A serine that follows an aspartate in a loop marks this site on the carrier domain of nonribosomal peptide synthetase 2 from Cochliobolus heterostrophus. Our binder is a nanobody, and both chains are numbered sequentially, without an antibody scheme. All structures and outcomes here are computed, not measured, and real binding may differ.

Target: EQWSKQEEKLRDVMLEALGADHESMSKNTSFYELGMDSISVIGVTQSLKQSGFTKVTTSMILQCPTIRRLAKSLAANS

Starting nanobody: QVQLQESGGGLVQAGGSLRLSCAVSGSDFNIVFLDWYRQAPGKQRELVASLSGDGGTKYADSVKGRFTITRDNAKNTVYLQMNSLKPEDTAVYYCHALVMDEYDPSLVLYYWGQGTQVTVSS

A model of the two together, with the target as the first chain:
């Protein structure tokens, strides 16, 4: 399945922030299944903002907890 | 908002068991995480167990296989079953909830219980 540059950047930030292996994530893998918790979601949000996704919020990540949904949400807000 | 009431702490011999309960009350929220944290004297508060709204669980390595987090939706209560307790498990245990407001999901809120002491004697 093709990954856009934005989706690849999101994936790379998420994998690093959650300590997950690259092979454990598809576009539809839930961040909750990767071990995201009430503390790490804060760190994820900051890492994404620092990587250039300046409009991302914790609420967006909680509501859109996959690469596919988060990328779509960020594109709709841009 | 949300109120969290813990119960079930106490003194127990090593190798014993306890079940902690956290009753969740309030309205107009969607629970995203229900967690147990603990804090031993002189240490930072640490995540022990987490239950997501979709049923996923996460445990600290030090408690895997010994502790189980569950939820009874009918009673709106989360439990921590603690088996094979060790003196190292001695701490104040806190219930914690991350919620989103039902009507404004951009409003993310964090709630803590008051804590319950667990003491494991050798």
């Amino acid at each position: 399945e093709q990954w856009s540059k934005q989706e690849e950047k999101l994936r790379d930030v998420m994998l690093e922030a959650l300590g997950a292996d690259h092979e454990s994530m598809s576009k539809n893998t839930s961040f909750y299944e990767l071990g995201m918790d009430s503390i790490s979601v804060i760190g994820v949000t900051q890492s994404l903002k620092q990587s250039g996704f300046t409009k991302v919020t914790t609420s967006m990540i909680l509501q859109c907890p996959t690469i596919r949904r988060l990328a779509k949400s960020l594109a709709a807000n841009s | 908002q949300v109120q969290l009431q813990e119960s079930g702490g106490g003194l127990v011999q090593a190798g014993g068991s306890l079940r902690l309960s956290c009753a969740v009350s309030g309205s107009d929220f969607n629970i995203v995480f229900l967690d147990w944290y603990r804090q031993a004297p002189g240490k930072q508060r640490e995540l022990v167990a987490s239950l997501s709204g979709d049923g996923g669980t996460k445990y600290a390595d030090s408690v895997k296989g010994r502790f189980t987090i569950t939820r009874d939706n009918a009673k709106n209560t989360v439990y921590l079953q603690m088996n094979s307790l060790k003196p190292e498990d001695t701490a104040v245990y806190y219930c914690h909830a991350l919620v989103m407001d039902e009507y404004d999901p951009s409003l993310v809120l964090y709630y803590w219980g008051q804590g319950t002491q667990v003491t494991v004697s050798s």

The serine is the target's Ser38, flanked by helices that present Tyr32 on one side and Ser59, Leu62 and Gln63 on the other. Every change is in the nanobody. Each mutant is built on, and compared with, the current lead, initially the starting design.

Changing phenylalanine 33 to serine and leucine 98 to aspartate likely makes a far poorer binder. Phe33 in CDR1 lies against the target's Tyr32, Met36, Asp37 and Ser38, and Leu98 in CDR3 also meets Ser38. The mutant cannot be placed reliably, perhaps because smaller polar groups replace hydrophobic bulk.

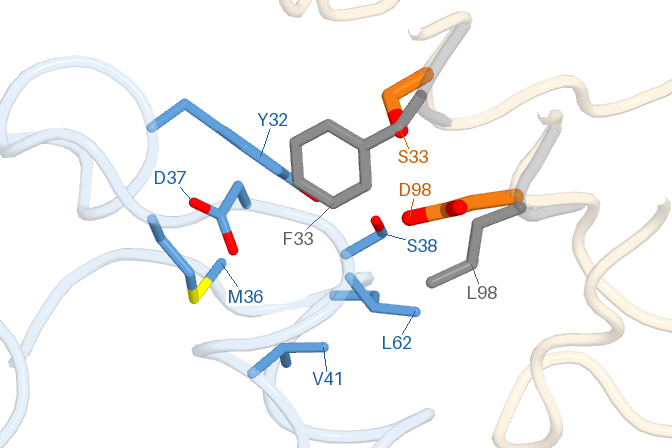
Phenylalanine 33 to serine and leucine 98 to aspartate, overlaid on the earlier pose near the target's Tyr32 and Ser38, with old side chains gray, new ones orange and target residues blue. In every panel, a dashed line is a polar contact in that particular model; the text goes by what most predictions agree on, which may be fewer bonds.

Proline 105 to tyrosine, serine 106 to aspartate and tyrosine 110 to arginine are together likely detrimental to binding. In CDR3, Pro105 touches the target's Gln63 and makes a backbone hydrogen bond to Ser59, while the other two only graze the target. The mutant's placement is too uncertain to show which change matters.

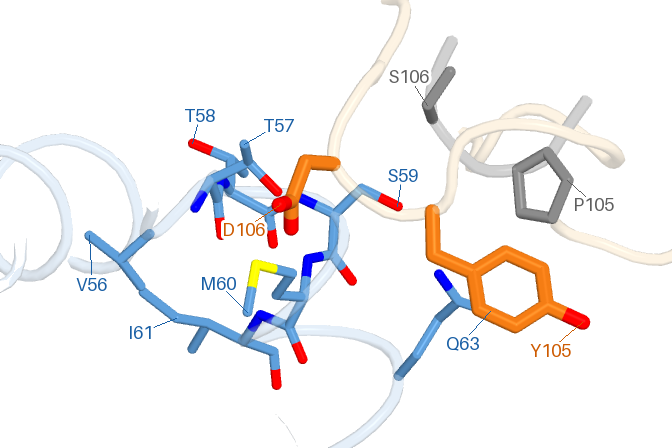
Proline 105 to tyrosine and serine 106 to aspartate, overlaid on the earlier pose near the target's Ser59 and Gln63.

With phenylalanine 33 to tyrosine, aspartate 35 to serine and lysine 58 to asparagine, binding is presumably much reduced. Asp35 in CDR1 hydrogen-bonds to the target's Ser38, while Lys58 in CDR2 forms a salt bridge with its Asp37 and bonds to its Gly35 backbone. No dependable pose emerges, and removing both charges may matter more than adding a hydroxyl to the ring.

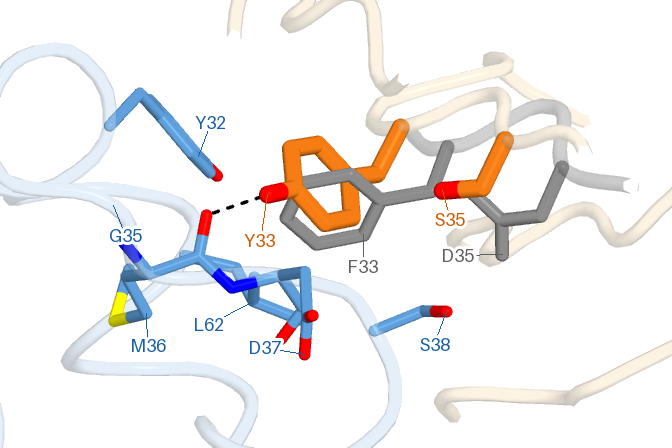
Phenylalanine 33 to tyrosine and aspartate 35 to serine, near the target's Tyr32, Asp37 and Ser38.

Phenylalanine 33 to threonine with aspartate 54 to tyrosine is predicted to disfavor binding strongly. Asp54 in CDR2 only brushes the target's Ser30 and Tyr32, and the mutant's pose is unresolved. Every replacement of Phe33 has had companions, but the shared result suggests that its plain aromatic ring suits this spot.

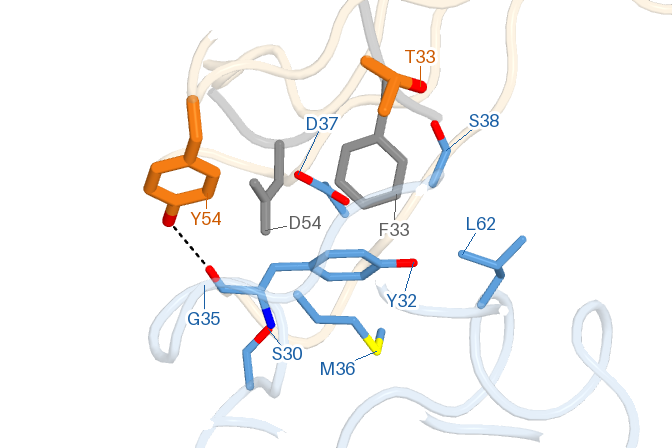
Phenylalanine 33 to threonine and aspartate 54 to tyrosine, near the target's Ser30, Tyr32 and Met36.

Bearing aspartate 35 to glycine and tyrosine 110 to asparagine, the nanobody is expected to bind far less strongly. The model finds no trustworthy arrangement. Tyr110 only skims the target's Ser38 and Ile42, so the likelier cause is the missing carboxylate at position 35.

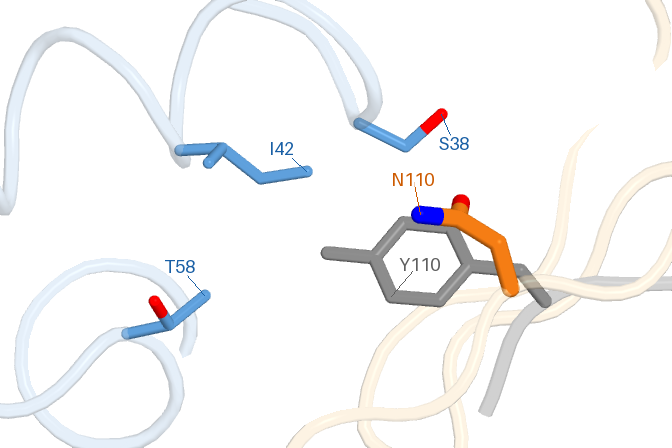
Tyrosine 110 to asparagine, near the target's Ser38 and Ile42.

Aspartate 35 to asparagine with valine 108 to isoleucine likely gives a far poorer binder. Val108 in CDR3 rests on the target's Ser59 and Leu62. Both changes are conservative, yet the pose is uncertain. A neutral amide may accept the Ser38 hydrogen bond less well, or isoleucine may crowd the helix.

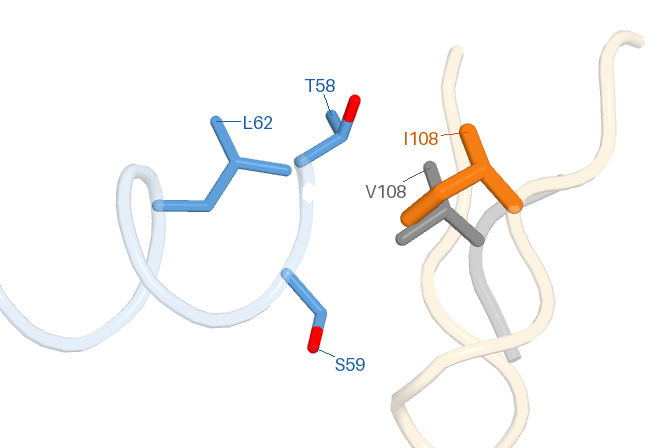
Valine 108 to isoleucine, near the target's Thr58, Ser59 and Leu62.

Valine 32 to leucine, aspartate 35 to serine and lysine 58 to tyrosine are likely very detrimental to binding. The nanobody's Val32 in CDR1 touches the target's Tyr32 and Leu62. This mutant cannot be positioned confidently either, plausibly because it gives up both charged partners of the target's loop.

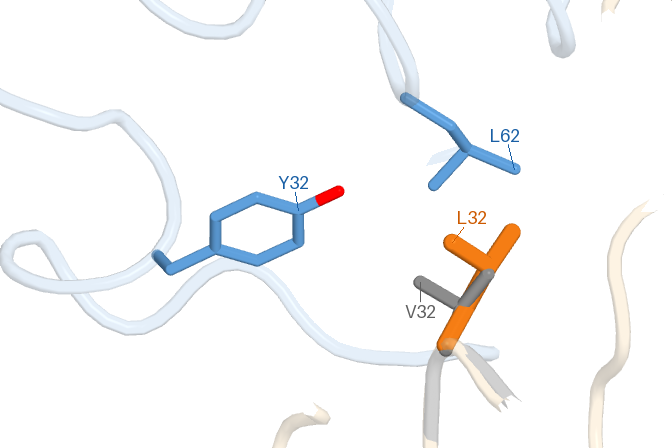
Valine 32 to leucine, overlaid on the earlier pose near the target's Tyr32 and Leu62.

With aspartate 28 to glycine and glycine 56 to histidine, binding is presumably greatly enhanced. Neither original residue touches the target consistently, nor does the new Gly28 in CDR1. His56 in CDR2, however, lays its ring against the target's Tyr32 and Glu33. That added surface is the likelier explanation, though it is not tested alone. Both changes enter the current lead.

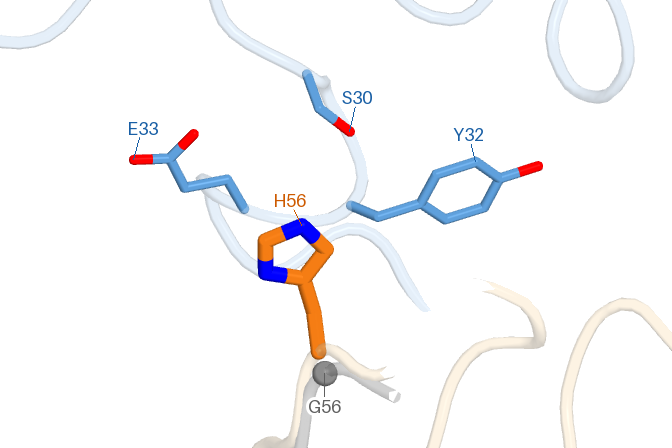
Glycine 56 to histidine, near the target's Tyr32 and Glu33.

Aspartate 35 to alanine with aspartate 54 to serine is predicted to disfavor binding strongly. Ala35 loses the bond to the target's Ser38, and Ser54 loses the contact that Asp54 now makes with Tyr32. The nanobody's Ser52 also leaves that ring. Its His96 picks up a hydrogen bond to Ser38, apparently without compensating.

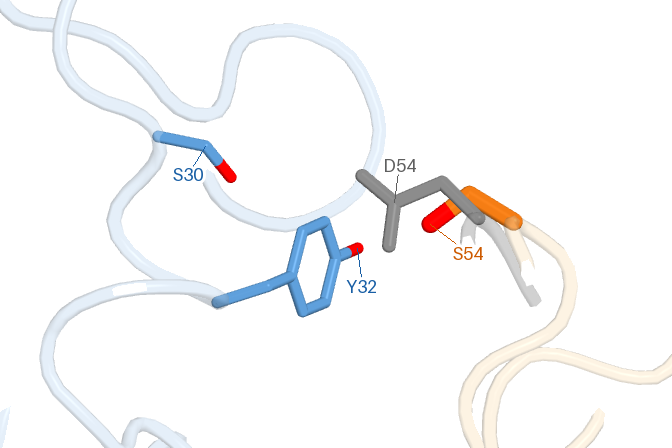
Aspartate 54 to serine, near the target's Ser30 and Tyr32.

Bearing serine 52 to alanine and glycine 53 to isoleucine, the nanobody is expected to bind more strongly. Ala52 keeps its contact with the target's Tyr32, Ile53 adds one that glycine lacked, and neighboring Asp54 gains a hydrogen bond to the target's Ser30. Nonpolar cover from CDR2 seems to suit the aromatic ring. This mutant becomes the current lead.

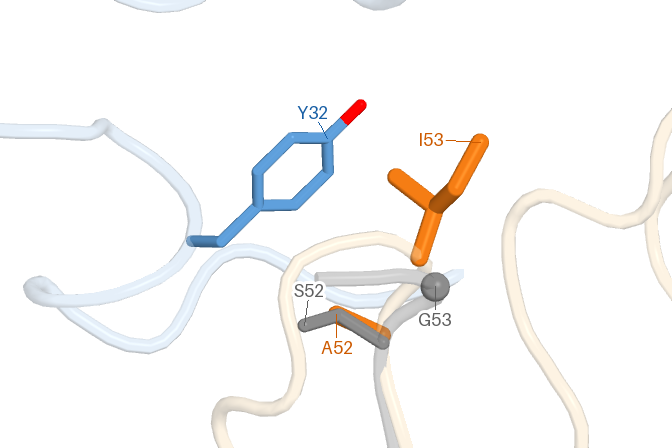
Serine 52 to alanine and glycine 53 to isoleucine, beside the target's Tyr32.

Aspartate 35 to glycine, serine 50 to alanine and isoleucine 53 to proline likely make a far poorer binder. Pro53 still meets the target's Tyr32, but Gly35 of the nanobody cannot bond to Ser38, and Ala50 loses a light touch on Asp37. His96 and Tyr110 bond to the target's serine instead, while Val32, Leu47 and Lys58 of the nanobody lose packing. Substitute bonds again seem unable to replace Asp35.

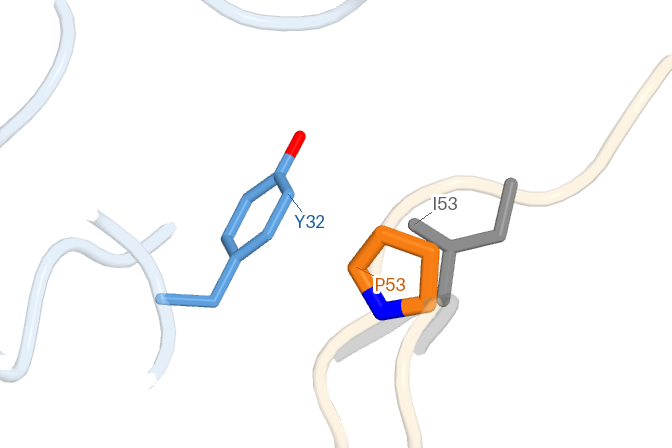
Isoleucine 53 to proline, beside the target's Tyr32.

Methionine 100 to isoleucine, aspartate 101 to proline and proline 105 to arginine are together likely beneficial for binding. Ile100 keeps methionine's contacts with the target's Leu62 and Gln63, and Arg105 makes backbone hydrogen bonds to Gln63 as well as Ser59. Framework Leu47 gains contact with the target's Ile39. Position 101 stays clear of the target, though proline may stiffen CDR3. The credit cannot be divided, and all three join the current lead.

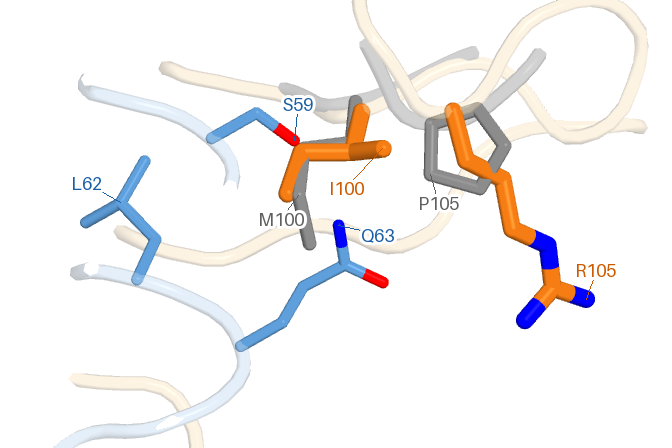
Methionine 100 to isoleucine and proline 105 to arginine, near the target's Ser59, Leu62 and Gln63.

With isoleucine 53 to glycine and histidine 56 to glycine, binding is presumably much reduced. The contacts these positions made with the target's Tyr32 and Glu33 vanish. Because Gly28 and Ala52 remain, this reversal supports the value of the two side chains as a pair.

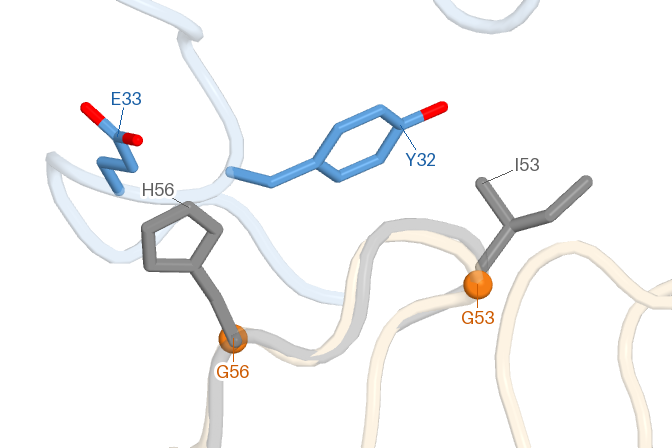
Isoleucine 53 to glycine and histidine 56 to glycine, near the target's Tyr32 and Glu33.

Serine 50 to leucine with serine 106 to proline is predicted to disfavor binding strongly. Pro106, like serine, just grazes the target's Ser59. Leu50 presses on the target's Asp37, while the nanobody's Leu47 loses Asp37 and Ile39, and its Lys58 stops packing against the target's Gly35. A hydrocarbon beside a carboxylate may be a poor trade for those contacts.

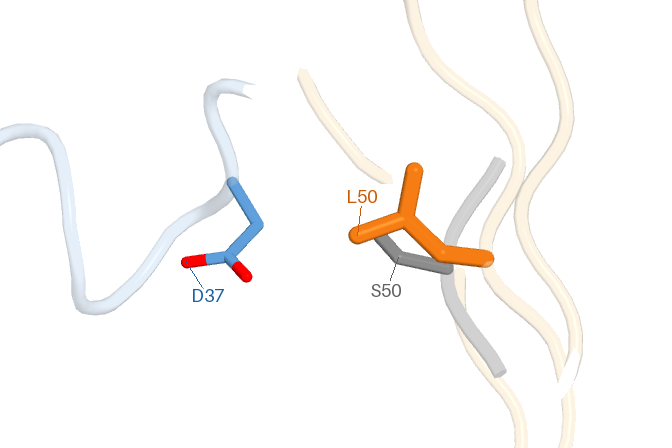
Serine 50 to leucine, beside the target's Asp37.

Bearing isoleucine 100 to glutamate and arginine 105 to aspartate, the nanobody is expected to bind far less strongly. Glu100 leaves the target's Leu62 and Gln63 to hydrogen-bond with Thr58 and Ser59, and Asp105 swaps its backbone bonds for contact with Thr57. The whole nanobody shifts, pulling Val32 and Phe33 off the target's Tyr32. The acids appear to find new partners at the expense of the original fit.

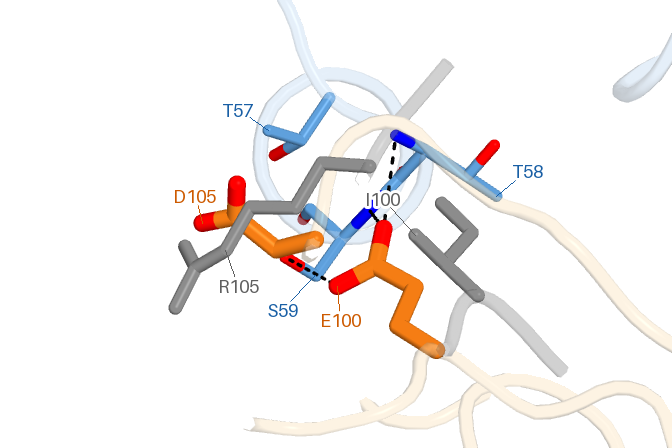
Isoleucine 100 to glutamate and arginine 105 to aspartate near the target's Thr57, Thr58 and Ser59, with the old binder overlaid on the new pose.

Serine 50 to arginine with tyrosine 110 to aspartate likely gives a far poorer binder. Despite its charge, Arg50 only brushes the target's Asp37, and Asp110 loses a faint contact with Ile42. New contacts appear around the target's Ser59, Gln63 and Pro65, but the nanobody's Val32 and Phe33 lose packing. Local contacts do not explain so large a drop.

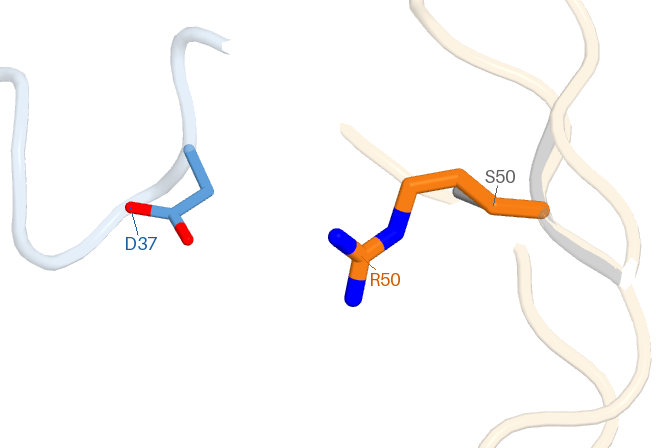
Serine 50 to arginine beside the target's Asp37, with the old binder overlaid on the new pose.

The best design carries Gly28, Ala52, Ile53, His56, Ile100, Pro101 and Arg105. It is predicted to bind far better than the start, with a confidently modelled interface.

Final nanobody: QVQLQESGGGLVQAGGSLRLSCAVSGSGFNIVFLDWYRQAPGKQRELVASLAIDGHTKYADSVKGRFTITRDNAKNTVYLQMNSLKPEDTAVYYCHALVIPEYDRSLVLYYWGQGTQVTVSS

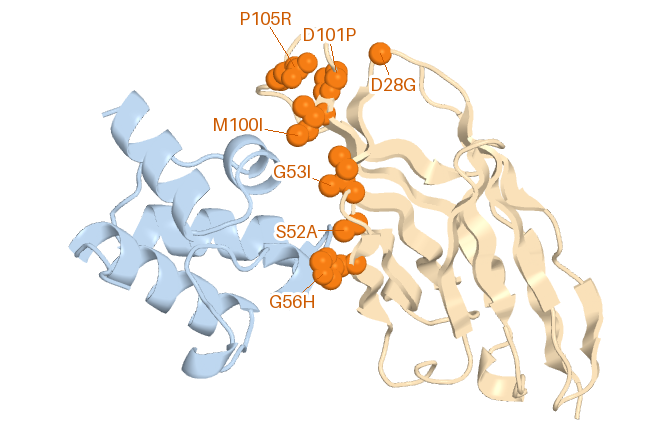
The final complex, with the target pale blue, the nanobody pale orange and side chains that differ from the start as orange spheres.

At the target's loop, the predictions favor precise polar partners: the nanobody's Asp35 and Tyr37 for Ser38, and its Lys58 for Asp37. Around the target's Tyr32 they favor close cover from Val32, Phe33, Ala52, Ile53 and His56, with Asp54 bonding to the target's Ser30. Along the helix bearing Ser59 and Leu62 they favor branched hydrophobic side chains at nanobody positions 100 and 108, with backbone hydrogen bonds from Arg105.

They disfavor replacing the nanobody's Asp35, Phe33, Lys58 or Ser50, stripping positions 53 and 56 to glycine, and placing acids at 100 and 105. Since every mutant combines changes, these preferences are inferences, best supported for Asp35 and the Ile53 and His56 pair.